# Point mutants of a nanobody against a putative aldolase

The target is a putative 4-hydroxy-4-methyl-2-oxoglutarate aldolase. The site addressed here joins its N-terminal helix, the end of a later helix and several neighboring loops.

Target sequence: MSQAITLERLAALDTNTVSDALDFLGLPGATYGLCPLWDCPKIVGRASTIQLGPKTDAKPAVHLISPVIDAVVTDDRVLVIAGGADGISCWGDILANAARVKSVRGSVIDGLSRDIEGSESIGYPVYGRGVTMISARNRVIQIDSGKPVQMAGVTVHEDDYVIADRCGAVFVPAARIEEVLDLGERIAKRQDGMVAAVRSGRSVAEVMHDKEFEAINSK

Starting nanobody sequence: QVQLVESGGGLVQAGGSLRLSCAASGRNVGYYSLAWFRRAPGKEREFVAAINWSGVKTYYTDSVKGRFTISRDHAKNTVSLQMNSLRPEDTAVYYCAASFLRIVTKEKATSWGQGTRVTVSA

The predicted pose of the binder on its target:
């Protein structure tokens, strides 16, 4: 299945449906606490992972966010940034403008962002734990990129699939994307049918126990 | 899935100009890259120009560079191809194409329009 079709299929679902598919498959991937920091559009893409950490005298200063943005050559990247410090931003309008120039789809941050008006004014989606004005300068450094990171307790690898909307962020292992999409599409169809039945006047108790809808649960 | 409808084709004399338009509709249309391809009589579809989903990056085949300009209007979900200094060899059916990813070959397209005919007379 082509990469473009895979991304189209994922974009047609939402985080709720993808999370349900992960649950049925026994896979992690759904997070909480990584919310849109402005009225962001939904994002769908492939993870470019970035690990941040505190500035120390023992570690060389490495500015990995800027090099990761500069290296983007495809139209499917979502920056996945771990290791933000309490109260300290790790994203702002300079980075958002650079990412926009590279057509990065958006950023998902286990941490905080500043310059929200700047990101919003250019339509750059930022999902994270909240906002602050306090700069990362002399406080937080980039440690690594392209390696697995922890995002709200979920391990995310380079090239894992990312979907984010008003309910938050969900990550899907690249190797399992077809299974998740196949099941997610069945779940979405079941939910549409159940909603239609309820809207037509059927009892919600009956709809929830109807054999017509049970097949999805066996998977 | 994106639906694409081209318009603006017609007959024009060599050296003239024409503006093609493609209206894109469907779920998540703003996330799609859009492109123009053309098919001359007796030939296969060939790449003409593309614009990525954000509108920031554009791409042109060499034979149209400097003469054709692709642009998109995100509010109206349209892509346009301004064709200046037209030549008889630009005569073709022009197709709009869409994909989630960059489109520089016809195999990358996941959706196509029906085409609009452009004829450039000597």
């Amino acid at each position: 299945m082509s990469q473009a079709i895979t991304l189209e299929r994922l974009a047609a679902l939402d985080t709720n449906t993808v999370s349900d598919a992960l649950d049925f498959l026994g896979l992690p991937g759904a997070t909480y606490g990584l919310c849109p920091l402005w009225d962001c559009p939904k994002i769908v893409g492939r993870a470019s992972t970035i690990q941040l950490g505190p500035k120390t005298d023992a570690k060389p200063a490495v500015h990995l966010i800027s090099p990761v943005i500069d290296a983007v050559v495809t139209d499917d990247r979502v920056l996945v940034i771990a290791g933000g410090a309490d109260g300290i931003s790790c994203w702002g309008d300079i980075l958002a403008n650079a990412a926009r120039v590279k057509s990065v789809r958006g950023s998902v941050i286990d941490g905080l962002s500043r310059d929200i008006e700047g990101s919003e004014s250019i339509g750059y989606p930022v999902y994270g734990r909240g906002v602050t004005m306090i700069s990362a300068r002399n406080r937080v450094i980039q440690i690594d990129s392209g390696k697995p990171v922890q995002m709200a307790g979920v391990t995310v690898h380079e090239d894992d699939y990312v979907i984010a909307d008003r309910c938050g962020a969900v990550f899907v292992p690249a190797a399992r994307i077809e299974e998740v999409l196949d099941l997610g599409e069945r779940i979405a169809k079941r939910q549409d049918g159940m909603v239609a039945a309820v809207r037509s006047g059927r009892s919600v108790a009956e709809v929830m126990h109807d054999k017509e809808f049970e097949a999805i649960n066996s998977k | 899935q994106v639906q694409l409808v081209e318009s603006g084709g017609g007959l024009v004399q060599a050296g003239g100009s024409l503006r093609l338009s493609c209206a894109a509709s469907g779920r998540n249309v703003g996330y799609y890259s859009l492109a123009w391809f053309r098919r001359a009589p007796g030939k296969e579809r060939e790449f003409v120009a593309a614009i990525n989903w954000s509108g920031v990056k554009t791409y042109y085949t060499d034979s149209v560079k400097g003469r054709f300009t692709i642009s998109r209007d995100h509010a109206k979900n349209t892509v346009s191809l301004q064709m200046n200094s037209l030549r008889p060899e630009d005569t073709a059916v022009y197709y709009c194409a869409a994909s989630f990813l960059r489109i520089v070959t016809k195999e990358k397209a996941t959706s196509w329009g029906q085409g609009t005919r452009v004829t450039v007379s000597a």

All effects on binding are estimated from computed structures, and none has been tested by experiment. The 122 nanobody residues are numbered sequentially rather than by an antibody scheme. Each mutant is compared with the parent sequence, meaning the best design up to that point.

## Tyrosine 32 to lysine

This CDR1 mutation is predicted to be strongly deleterious. Tyr32 lies against Glu8 on the target's N-terminal helix. Lysine could in principle pair with that acid, yet the mutant cannot be placed reliably on the target, suggesting that a flat ring serves better here than a flexible, charged chain.

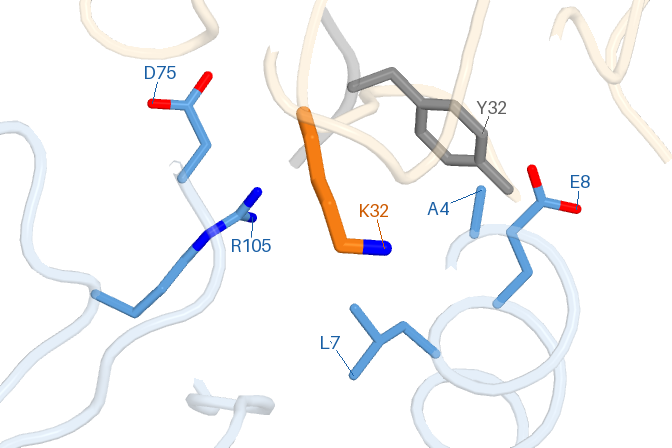
Tyrosine 32 (gray) to lysine (orange), overlaid on the parent pose, with target Ala4, Leu7, Glu8, Asp75 and Arg105 in blue. In every panel, a dashed line is a polar contact in that particular model; some don't hold up in repeat predictions, and the text doesn't count them.

## Serine 54 to asparagine

Asparagine at this CDR2 position gives a large predicted gain and enters the parent sequence. Ser54 hydrogen bonds to target Arg100 and Ser103, where the later helix runs into a loop. Asn54 bonds to the Arg100 backbone and to Ser103, and also rests against the latter. The longer amide probably fits this helix end more closely.

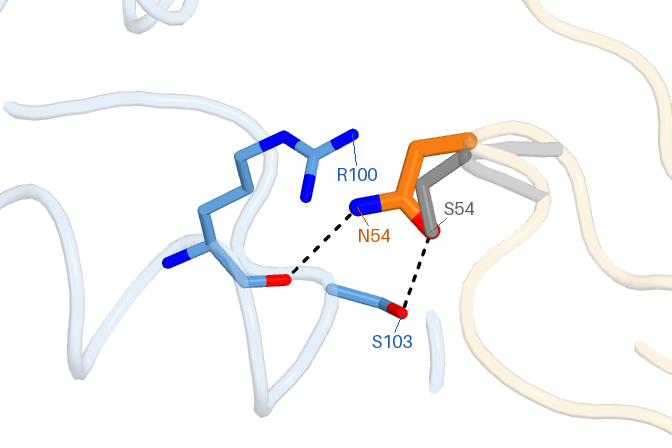
Serine 54 to asparagine, beside target Arg100 and Ser103.

## Serine 33 to leucine

This mutant is expected to be a much weaker binder. Both side chains at this CDR1 position only graze target Asp75, so the contacts do not explain the loss. Leucine may crowd the nanobody's own loops.

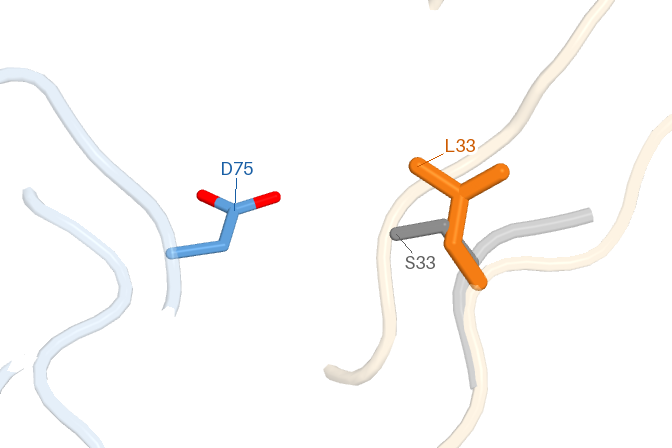
Serine 33 to leucine, near target Asp75.

## Leucine 101 to glycine

Removing this CDR3 side chain brings a large predicted loss. Leu101 covers Gln3, Ala4 and Leu7 of the target helix, whereas the mutant has no dependable modeled pose. Glycine gives up that nonpolar surface and may also loosen the loop.

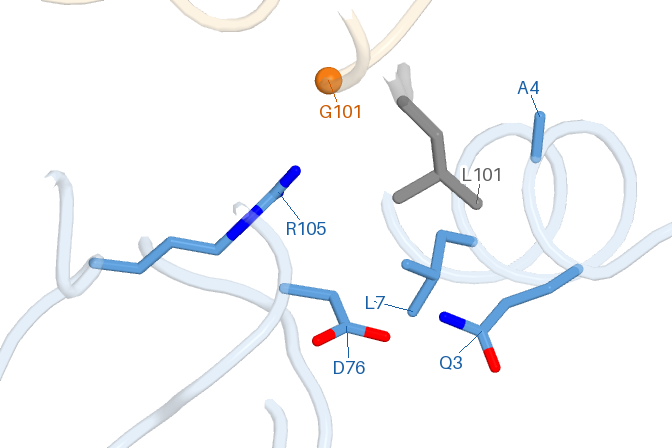
Leucine 101 to glycine, with target Gln3, Ala4, Leu7, Asp76 and Arg105.

## Asparagine 52 to serine

This CDR2 mutation is predicted to be highly deleterious. Asn52 hydrogen bonds to target Ser103, and with serine the placement of the nanobody becomes uncertain. The shorter side chain plausibly cannot span the same gap.

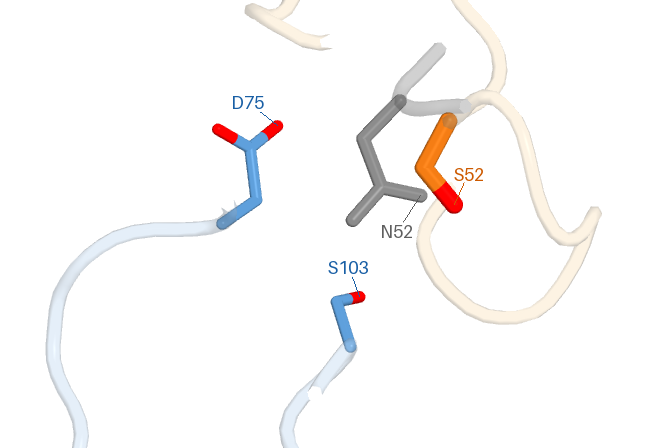
Asparagine 52 to serine, with target Asp75 and Ser103.

## Tyrosine 31 to serine

This CDR1 mutation is predicted to be beneficial and is carried forward. Tyr31 leans on target Lys42 and hydrogen bonds to its backbone. Serine loses both contacts, keeping only the bond from its own main chain to target Arg105. The ring therefore appears dispensable, although the contacts offer no reason for a gain.

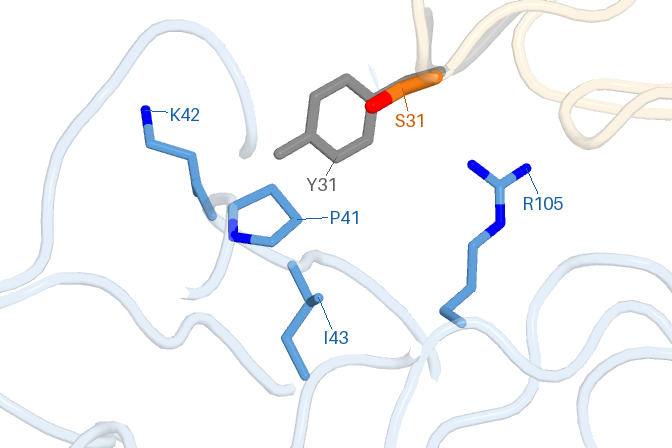
Tyrosine 31 to serine, with target Pro41, Lys42, Ile43 and Arg105.

## Asparagine 52 to arginine

The arginine mutant is expected to bind far more weakly. It retains the hydrogen bond to target Ser103 and adds packing and a salt bridge with Asp75. However, nanobody Trp53, Leu101 and Thr110 lose their packing against target Asp75, Leu7 and Glu8, respectively. The bulky side chain seems to form its charge pair at the expense of the surrounding fit.

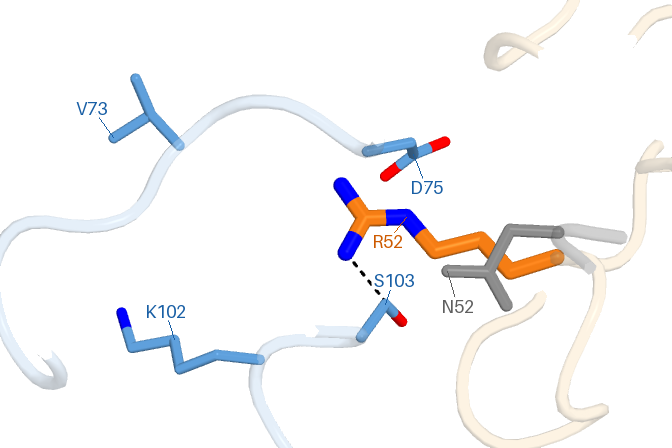
Asparagine 52 to arginine, with target Val73, Asp75, Lys102 and Ser103.

## Phenylalanine 100 to leucine

A large predicted loss follows this CDR3 mutation. Phe100 sits among target Leu7, Glu8, Ala11, Val44 and Arg105. Leucine keeps the main-chain bond to Arg105, but its packing is confined to Leu7 and Glu8. Nanobody Arg27, Asn28 and Trp53 also lose contacts, which new ones from Tyr32 and Thr110 apparently do not offset. The site seems to need the breadth of the ring as well as its hydrophobicity.

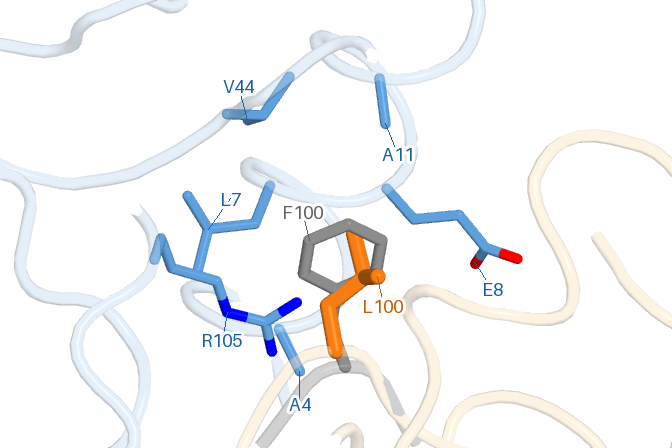
Phenylalanine 100 to leucine, with target Ala4, Leu7, Glu8, Ala11, Val44 and Arg105.

## Lysine 108 to glutamate

This charge reversal in CDR3 is expected to give a stronger binder and joins the parent sequence. Neither side chain makes a lasting contact with the target. Elsewhere, target Asp75 gains a hydrogen bond from nanobody Asn52 and packing from Leu101. The effect is presumably indirect, through loop conformation or overall charge.

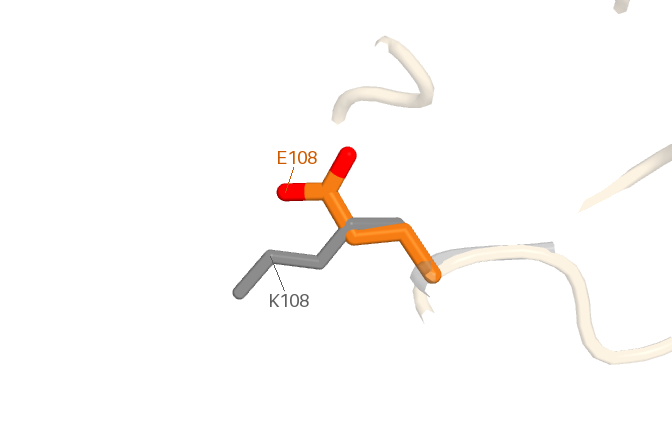
Lysine 108 to glutamate, with no target residue close enough to show.

## Serine 31 to tyrosine

Restoring tyrosine is predicted to be neutral, and Ser31 stays. The contacts with target Lys42 return, and the main-chain bond to Arg105 persists. Those Lys42 contacts again seem to add little, though serine's earlier advantage is not evident now that the nanobody carries Glu108.

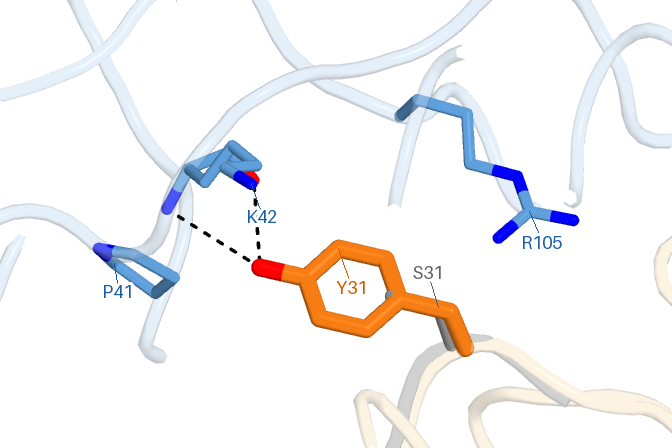
Serine 31 to tyrosine, with target Pro41, Lys42 and Arg105.

## Serine 31 to glycine

Glycine yields neither a predicted gain nor a loss and is not adopted. Like serine, it bonds to target Arg105 through its main chain, an interaction that requires no side chain.

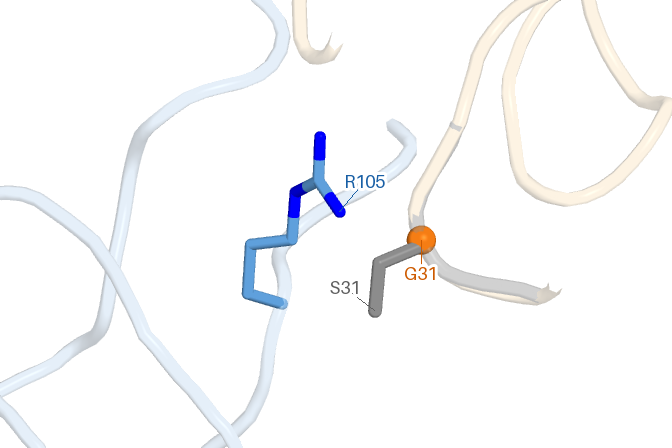
Serine 31 to glycine, beside target Arg105.

## Tyrosine 32 to phenylalanine

This mutant is expected to bind about as well as the parent sequence, which is retained. Tyr32 by now both hydrogen bonds to target Glu8 and lies against it. Phenylalanine keeps only the packing, while nanobody Phe100 loses its own contact with Glu8. The hydroxyl appears to contribute little.

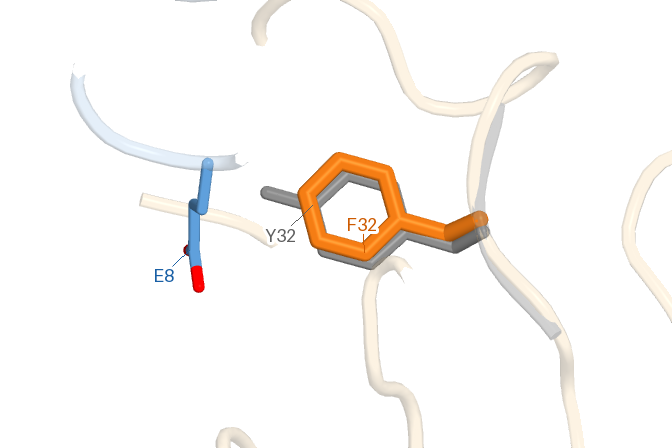
Tyrosine 32 to phenylalanine, beside target Glu8.

## Tyrosine 32 to histidine

Histidine is predicted to be neutral, so Tyr32 remains. The hydrogen bond to target Glu8 disappears, but the smaller ring still rests on that residue. Together with the phenylalanine and lysine mutants, this points to an aromatic face as the useful feature.

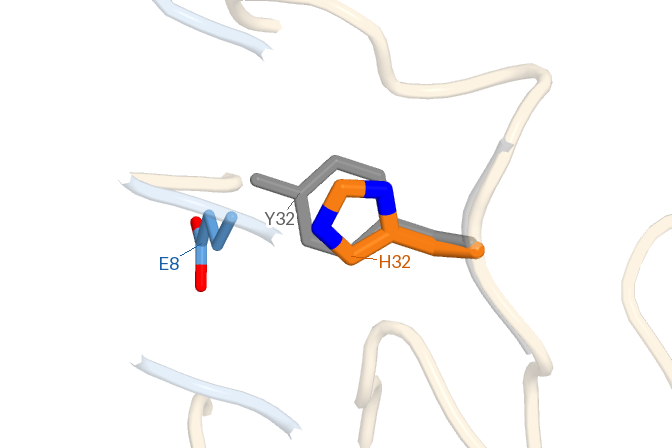
Tyrosine 32 to histidine, beside target Glu8.

## Serine 31 to threonine

Predicted binding is essentially unchanged, and the parent sequence keeps serine. Threonine preserves the main-chain bond to target Arg105. Nanobody Phe100 trades packing against target Ala11 for a bond from its backbone to Glu8, apparently an even exchange.

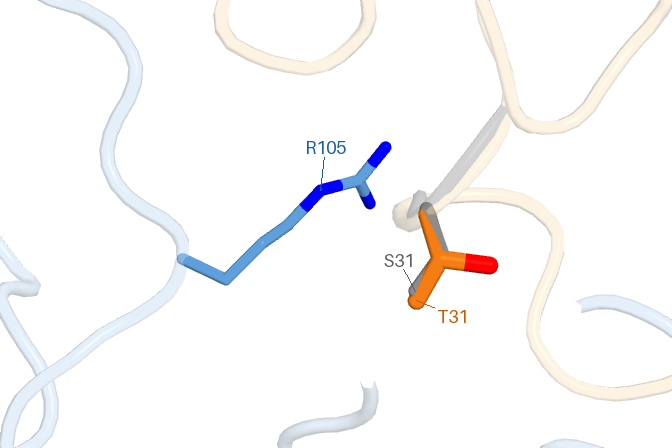
Serine 31 to threonine, beside target Arg105.

## Phenylalanine 100 to lysine

Lysine here is predicted to be severely deleterious. Phe100 contacts target Leu7, Glu8 and Ala11 and bonds through its backbone to Arg105, while the mutant gives no trustworthy model of the complex. A narrow, charged chain is probably a poor match for this largely nonpolar patch, despite the nearby acid.

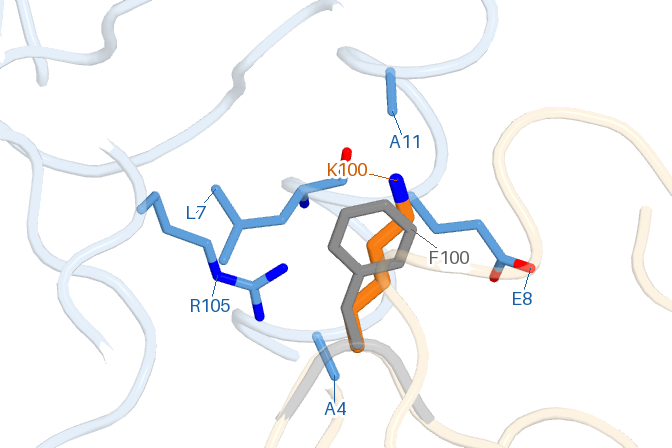
Phenylalanine 100 to lysine, overlaid on the parent pose, with target Ala4, Leu7, Glu8, Ala11 and Arg105.

## The resulting design and the preferences of the site

The best design combines serine 54 to asparagine, tyrosine 31 to serine and lysine 108 to glutamate. It is expected to be a much stronger binder than the starting nanobody, and its interface is modeled with confidence.

Final sequence: QVQLVESGGGLVQAGGSLRLSCAASGRNVGSYSLAWFRRAPGKEREFVAAINWNGVKTYYTDSVKGRFTISRDHAKNTVSLQMNSLRPEDTAVYYCAASFLRIVTKEEATSWGQGTRVTVSA

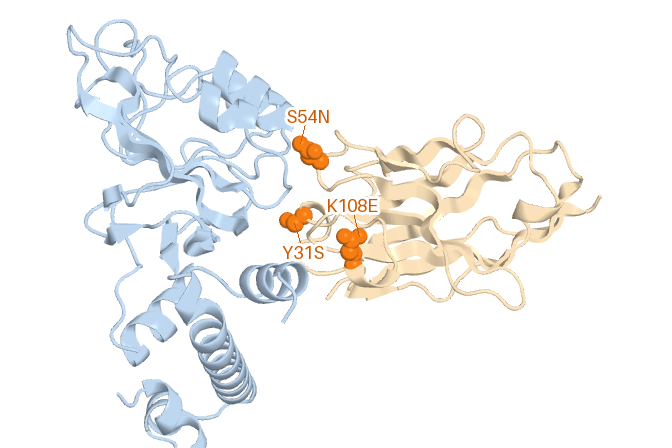
The final complex, with the target pale blue, the nanobody pale orange and the side chains that differ from the start as orange spheres.

Against the target's N-terminal helix, the predictions favor a broad aromatic side chain at nanobody position 100, a nonpolar one such as leucine at 101, and a ring at 32, where tyrosine, phenylalanine and histidine serve about equally. Around target Ser103, they favor asparagine at both 52 and 54. Between these, Trp53 contacts target Asp75 and Ser103 through Arg105, although no mutant tests its contribution.

Position 31 bonds through its backbone and accepts varied side chains, and glutamate is preferred to lysine at 108 without a steady target contact. The predictions disfavor lysine at 32 or 100, leucine at 33 or 100, glycine at 101, and either serine or arginine at 52. Overall, they favor preserving the close fit of the central residues over adding a contact that disturbs it.